# Fitting an antibody Fv to a DsrE family protein

The antibody covered a surface of helices and loops on a DsrE family protein from Chloroflexota, where an aromatic patch adjoined a stretch rich in polar and charged residues. All structures and outcomes here were computed, so they are plausible predictions that no measurement has confirmed.

Target: MGQVMIHLSRGKEDVERATLAFVVANAGLTAGQDSTILLTLDAVWLATQGYTDGMQASDFAPLSNVISGFIANGGKVWVCGACAKPRAIDASHLIEGATMVGAVAAVEALVGGAQTLSF

Starting Fv: VH: QVQLVQSGAEVKKPGASVKVSCKASGYINKYDIINWVRQAPGQGLEWMGWIVRAHGFANYAQKVQGRVTMTADTSTSTAYMDLRSLRSDDTAVYYCARQDSVDTGDGLDVWGQGTTVTVSS VL: DIVMTQTPLSLSVTPGQPASISCKSSQSLLHKNGETYLYWYLQKPGQPPQLLIYKLSNRASGVPDRFSGSGSGTDFTLKISRVEAEDVGIYYCMQALGMRRTFGQGTKVEIK

Computed backbone of the complex, before any changes:
């Protein structure tokens, strides 16, 4: 079983990109792989409770449904702590299934063989 | 030092709306969260909601859901609380307060002076 | 919403004596990150509230060390080791677990 790490750095400013990143991350699970999405910069807001309400790109399911489906399928949502901290995002604000991580965790995954695709 | 300065006292009739402003002076991060807390005469503190200034993302207390809108204008460093369909039991002092997740872990560390809103027929 | 219950609602203290205020939450305030999201505020007469204690036991800047917070996941205590005249006011506990906040009813502390 391989490891896929999807990196997403855009949130509300590009709802279609954010949705596609989660769709691709979920496809990793469907293909029988470990799948993690790493949220950086303004994408960290996507993992806060209630933030994605009403976010929906044309011809996609609502983003909140795509995210919850990814987590329910065993996907991991990693939130960049260095990005969340200056945004006043506390760990208690995160949706269930999301985890604050530092840069070391991302580097360790890559060194351990995780393959990445950035959005 | 950050200070929060609120608009002056308001007298309103039942059914009207009120919009209270809260201007930050000094350094304030665009992501800082502004909370609104009210206190009826002789009563305790009641949290009404908060807003992230940069994004307009807000969360409201269930008791006022549907009647309140919180907004912000980052160009003037001002947050607003708009309460509609006023009733006599909305008579209170309305405070804004800064939420700082970095230093005090979601504590309300800076408070405005309060705005008295009186709702009477 | 999480309900916060304070006891007593009023407390009369001789200067120099200790005081203790209890706060109970309807749910645990302990997050999986190991932090407890319980806060204490003092509202002195005619003033806005001020932060005393954040995340269970941490004193805010400028708060004297005679104030201390302690507790478990649902039961919390604010202690004042020696009450002074400037400590008069109404003390509130607050929970800040997640996106919503709730305050206790307040405890009025006055000098005998």

HC and LC mark the binder's heavy and light chains, each numbered sequentially rather than by an antibody scheme. Residues without either label belong to the target.

Initially, CDR-H2 lay against the aromatic W45 and Y51, while CDR-H1, CDR-H3 and the light chain shared the stretch from K85 to H93. Each trial was compared with the best design so far, called the parent.

## 1. HC A54D and HC D106N

With HC A54D and HC D106N, the design was predicted to bind more tightly and became the parent. In CDR-H3, HC D106 had hydrogen-bonded to H93 but sat near the similarly negative D90. Asparagine kept that bond, added one to S92 and rested against D90, although LC K55 lost its salt bridge to D90. Relief of charge repulsion probably helped, but HC A54D, which made no steady contact, may also have contributed.

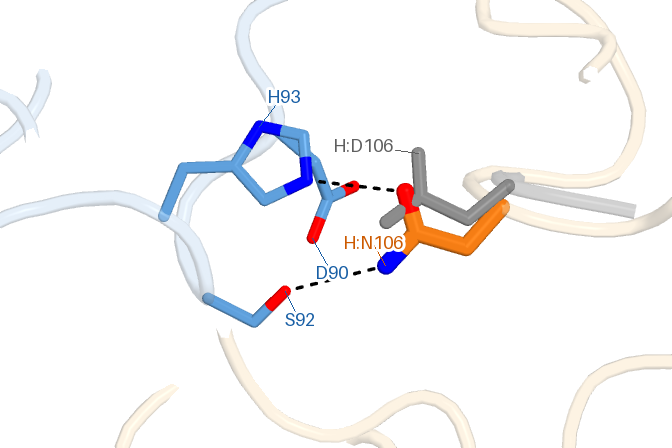
HC D106N is shown with the old side chain in gray, the new in orange, and target D90, S92 and H93 in blue. Here and below, any dashes link polar atoms that lie close in one sampled model; the description keeps to bonds found in a majority of the models.

## 2. HC F57Y and HC S101D

The pair HC F57Y and HC S101D ranked worse. HC F57 in CDR-H2 had lain against W45, G50 and Y51. Tyrosine hydrogen-bonded to the backbone of Q49 and Y51 but stayed packed only against Y51. In CDR-H3, aspartate gave up serine's contact with A88. New hydrogen bonds, including others from CDR-H1, apparently did not repay the lost packing.

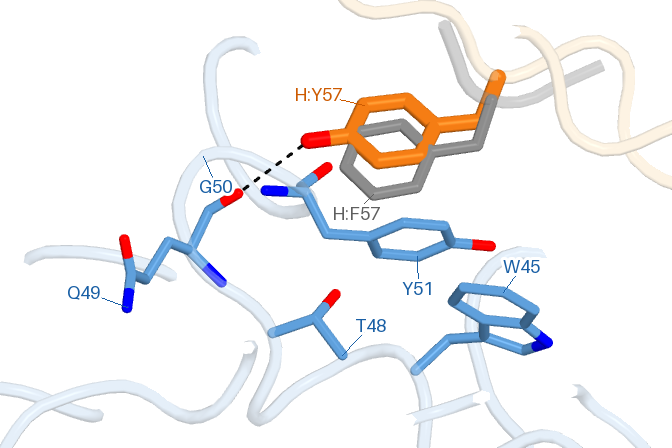
HC F57Y is shown with target W45, Q49, G50 and Y51.

## 3. HC V52L and LC K32T

HC V52L with LC K32T was expected to give a far weaker binder. HC V52 in CDR-H2 had rested on W45, while LC K32 in CDR-L1 had only grazed G97 and A98. The variant could not be placed reliably on the target, so crowding of W45 by the larger leucine remained a guess.

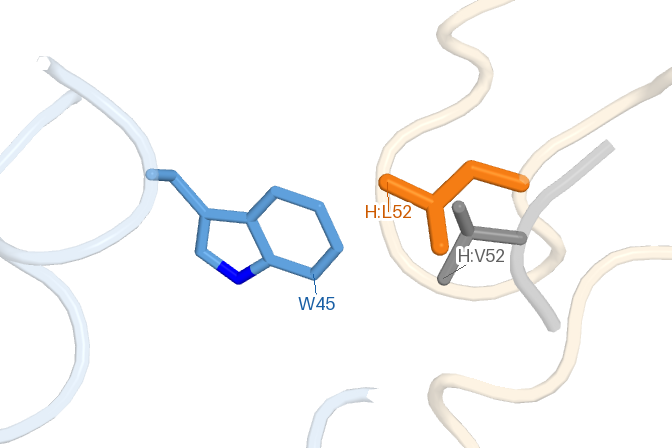
HC V52L is shown with target W45.

## 4. LC Y37S and LC M99T

Together, LC Y37S and LC M99T were predicted to be very harmful. LC Y37 in CDR-L1 had covered D90 and S92 and hydrogen-bonded to D90, and LC M99 in CDR-L3 had leaned on Q49 and H93. No trustworthy binding geometry emerged, perhaps because the shorter side chains could not reach these partners.

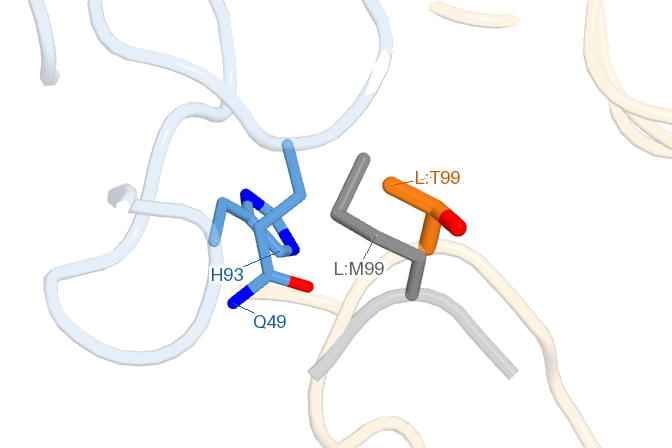
LC M99T is shown with target Q49 and H93.

## 5. HC H55L and HC Q99L

The design carrying HC H55L and HC Q99L was predicted to bind more weakly. HC H55 in CDR-H2 had both packed against and hydrogen-bonded with K12, W45 and Y51. Leucine retained only packing against the aromatic pair. In CDR-H3, HC Q99L removed a faint contact with H93. A nonpolar residue may have suited HC position 55 poorly.

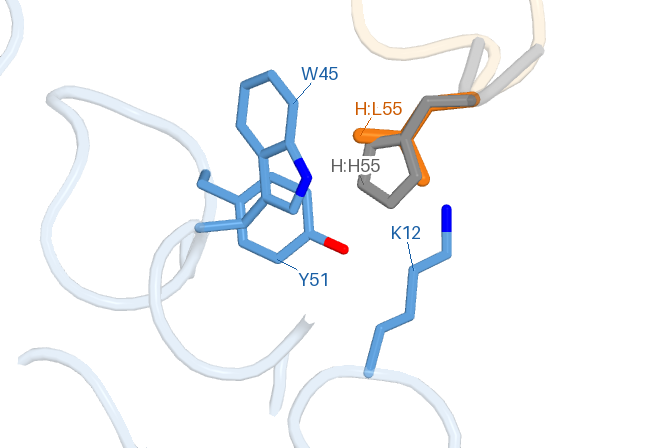
HC H55L is shown with target K12, W45 and Y51.

## 6. HC Y31W and HC N106L

HC Y31W plus HC N106L was predicted to be neutral, and the parent stayed. In CDR-H1, tryptophan covered P86 and R87 as tyrosine had. Leucine lost asparagine's hydrogen bonds but lay against D90 and H93, and the LC K55 salt bridge to D90 returned. Those hydrogen bonds therefore seemed replaceable.

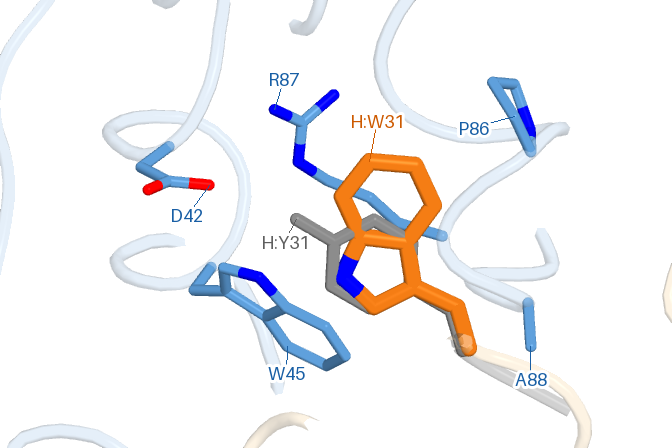
HC Y31W is shown with target D42, P86 and R87.

## 7. LC Y37W and LC M99S

Combining LC Y37W with LC M99S ranked far worse. The parent's residues had engaged D90, S92, Q49 and H93, but the variant's placement was too uncertain to assign contacts. Tryptophan lacked tyrosine's hydroxyl and serine lacked methionine's reach, and either loss could have mattered.

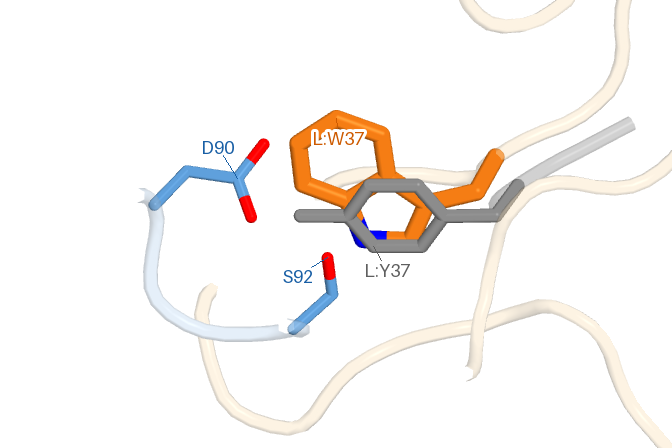
LC Y37W is shown with target D90 and S92.

## 8. HC Y31D and HC H55F

A far weaker binder was expected from HC Y31D and HC H55F. Aspartate formed a salt bridge with R87, but lost tyrosine's contact with P86 and approached the negative D42. Phenylalanine pressed against D42, W45 and Y51 without histidine's hydrogen bonds. Both substitutions plausibly gave D42 an unfavorable neighbor.

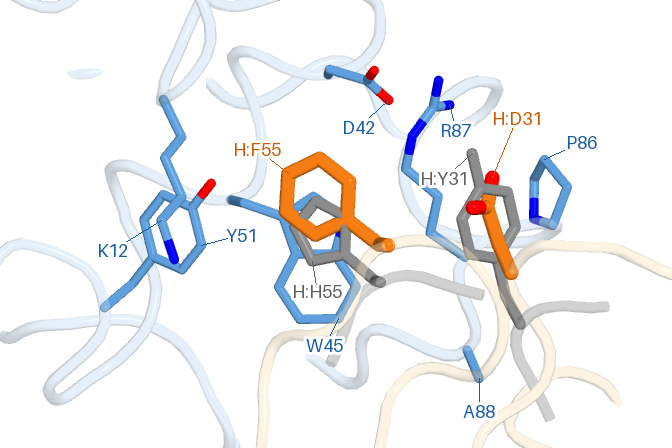
HC H55F and HC Y31D are shown with target D42, W45, Y51, P86 and R87.

## 9. HC N29P and HC H55N

HC N29P and HC H55N were jointly predicted to be beneficial and were carried forward. In CDR-H1, proline dropped a marginal contact with P86. HC N55 only brushed W45 and Y51, where histidine had been closely engaged. The contacts did not explain the gain, though proline may have steadied its loop.

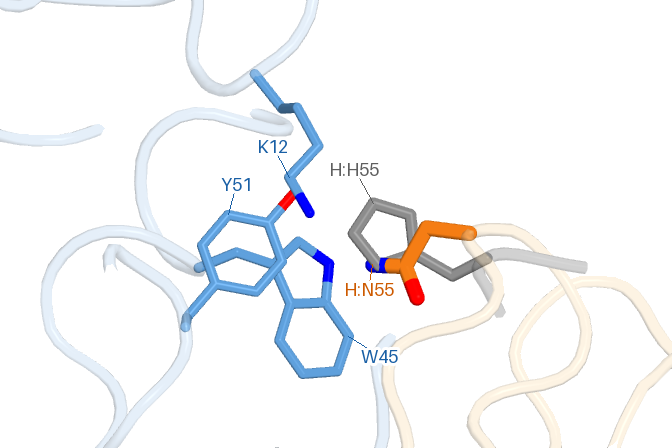
HC H55N is shown with target K12, W45 and Y51.

## 10. HC N106M and LC H31Y

The substitutions HC N106M and LC H31Y were predicted to be harmless but were not kept. Methionine, like leucine earlier, lay against D90 and H93 without hydrogen bonds, and the LC K55 salt bridge reappeared. In CDR-L1, tyrosine preserved histidine's packing against A91 and S92 and hydrogen-bonded to the A91 backbone. Gains and losses may have balanced.

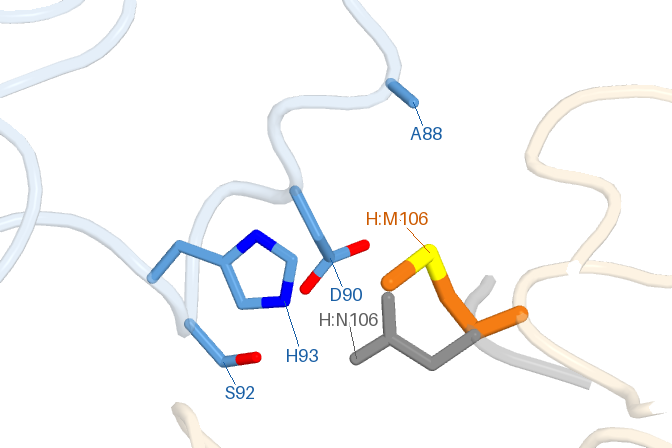
HC N106M is shown with target D90, S92 and H93.

## 11. HC F57T and LC M99Y

With HC F57T and LC M99Y, the Fv was predicted to bind much more weakly. Threonine merely skimmed Y51, abandoning phenylalanine's contacts with W45 and G50. Tyrosine kept methionine's partners and hydrogen-bonded to the Q49 backbone, while HC V102 lost its packing against K85. Uncovering the aromatic patch was a likely cost, as was added bulk in CDR-L3.

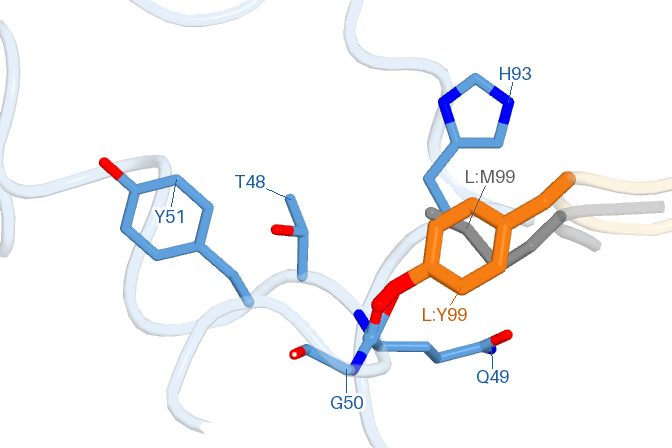
LC M99Y is shown with target Q49 and H93.

## 12. HC N106D and LC Y37N

HC N106D with LC Y37N was predicted to be strongly deleterious. Aspartate put negative charge back beside D90 and lost the bonds to S92 and H93. LC N37 scarcely reached D90 and S92, which tyrosine had covered. New bonds from LC H31 to the target backbone apparently could not offset the poorer fit around D90.

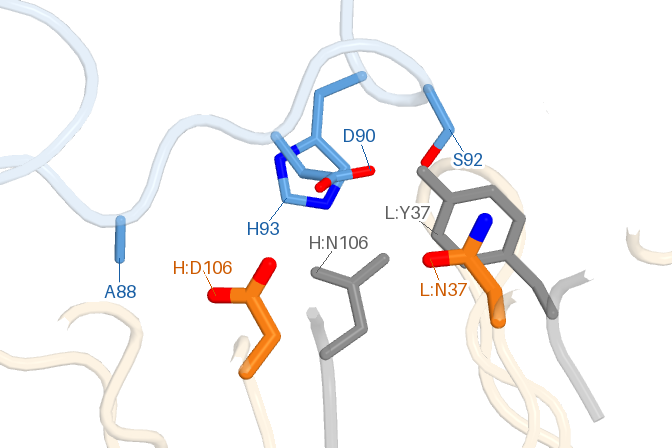
HC N106D and LC Y37N are shown with target D90, S92 and H93.

## 13. HC N106F and LC M99F

The variant with HC N106F and LC M99F ranked far worse. HC F106 spread over A88, I89 and D90 but left S92 and H93. LC F99 added T48 to methionine's partners, and HC V102 again lost its packing against K85. The rigid rings may have shifted the loops out of their preferred fit.

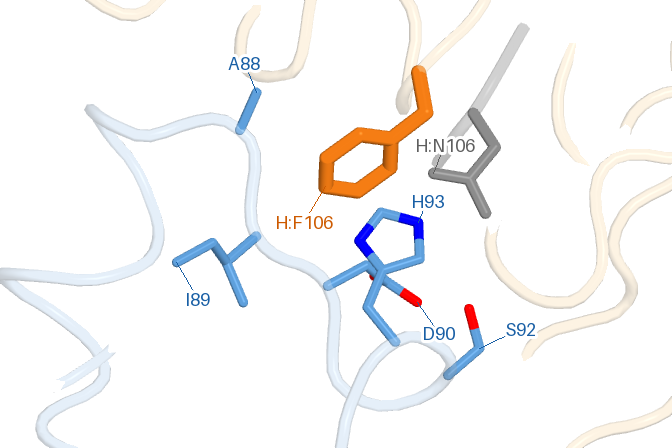
HC N106F is shown with target A88, I89, D90, S92 and H93.

## 14. HC Y31M and LC M99S

HC Y31M and LC M99S were expected to make a much weaker binder. HC M31 still touched R87 but lost tyrosine's hydrogen bond to it and the contact with P86. LC S99 hardly reached Q49 and H93. Although LC R101 gained a bond to H93, thinner packing probably outweighed it.

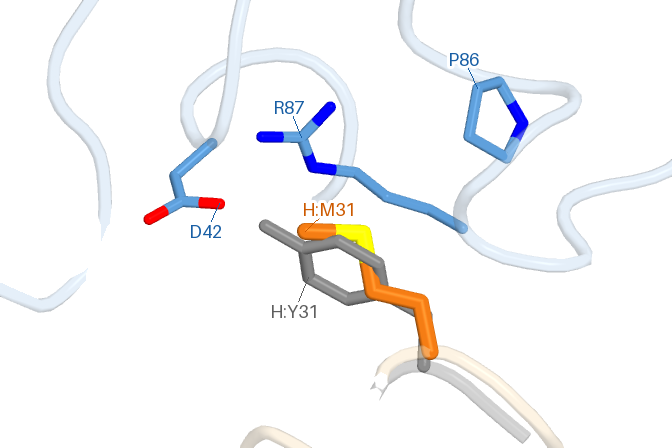
HC Y31M is shown with target D42, P86 and R87.

## 15. HC Q99T and HC V102D

The CDR-H3 pair HC Q99T and HC V102D was predicted to be helpful and entered the parent. Threonine grazed A88 instead of H93. Aspartate only brushed K85, against which valine had packed, though their opposite charges may have attracted. Elsewhere, HC S101 settled against P86, the LC G98 backbone hydrogen-bonded to S92, and LC R101 bonded to H93, suggesting a partly indirect benefit.

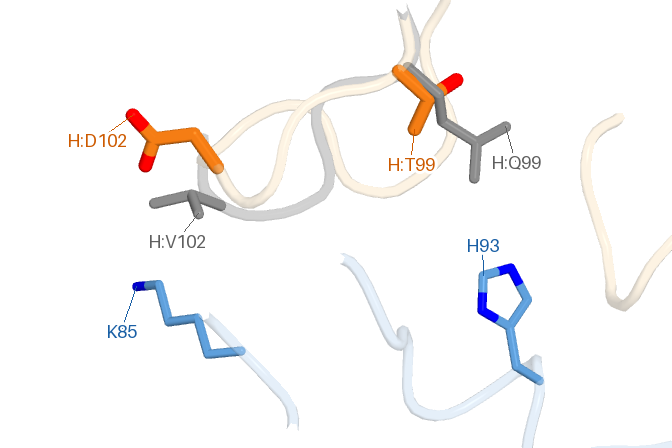
HC V102D and HC Q99T are shown with target K85 and H93.

## 16. LC H31Y and LC R101S

LC H31Y with LC R101S ranked about level with the parent, which was retained. Tyrosine again kept the packing against A91 and S92 and bonded to the A91 backbone, while serine in CDR-L3 gave up arginine's bond to H93. The effects were either small or offsetting.

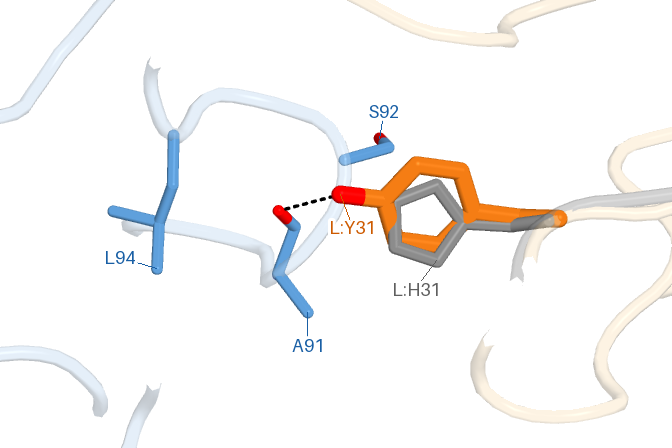
LC H31Y is shown with target A91, S92 and L94.

## 17. LC E35I and LC A60V

LC E35I in CDR-L1 and LC A60V in CDR-L2 were predicted to be neutral and were not adopted. Neither position made a lasting contact with the target before or after, which probably explained the outcome.

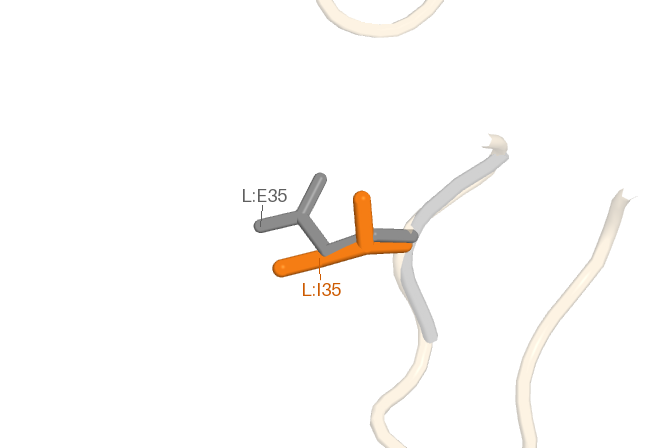
LC E35I is shown with no target residue close enough to draw.

## What the target wanted from a binder

The best design came from trial 15 and ranked far better than the start. It carried HC N29P, HC A54D, HC H55N, HC Q99T, HC V102D and HC D106N, with an unchanged light chain.

Final Fv: VH: QVQLVQSGAEVKKPGASVKVSCKASGYIPKYDIINWVRQAPGQGLEWMGWIVRDNGFANYAQKVQGRVTMTADTSTSTAYMDLRSLRSDDTAVYYCARTDSDDTGNGLDVWGQGTTVTVSS VL: DIVMTQTPLSLSVTPGQPASISCKSSQSLLHKNGETYLYWYLQKPGQPPQLLIYKLSNRASGVPDRFSGSGSGTDFTLKISRVEAEDVGIYYCMQALGMRRTFGQGTKVEIK

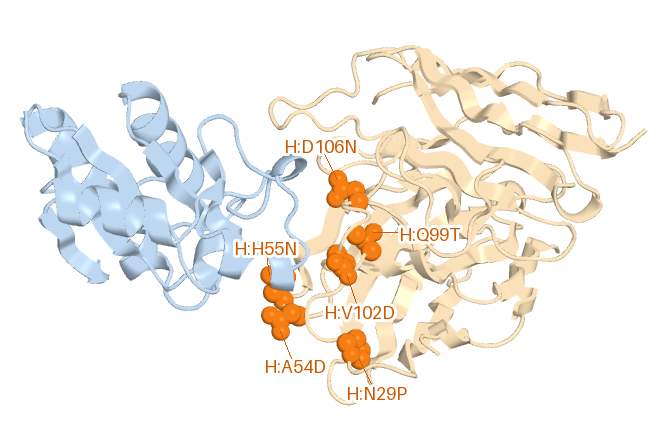
The final complex is shown with the target in pale blue, the binder in pale orange and the substituted side chains as orange spheres.

Because substitutions came in pairs, preferences at single positions remained inferences. On the aromatic patch, the predictions favored compact HC V52 and the nonpolar ring of HC F57, with a polar neighbor at HC position 55. Over P86 and R87, they favored an aromatic residue at HC position 31.

Around D90, S92 and H93, they favored the ring and hydroxyl of LC Y37, plus an uncharged, medium-sized residue at HC position 106, such as asparagine, leucine or methionine. Flexible LC M99 appeared to suit Q49 and H93, since every trial that shortened it or made it aromatic ranked far worse.

The predictions argued against shrinking the main packing residues, or placing an acid at HC position 106 beside D90 or HC position 31 beside D42. Acids were not excluded everywhere, however: the best design held HC D102 near K85 and tolerated HC D54 near D42.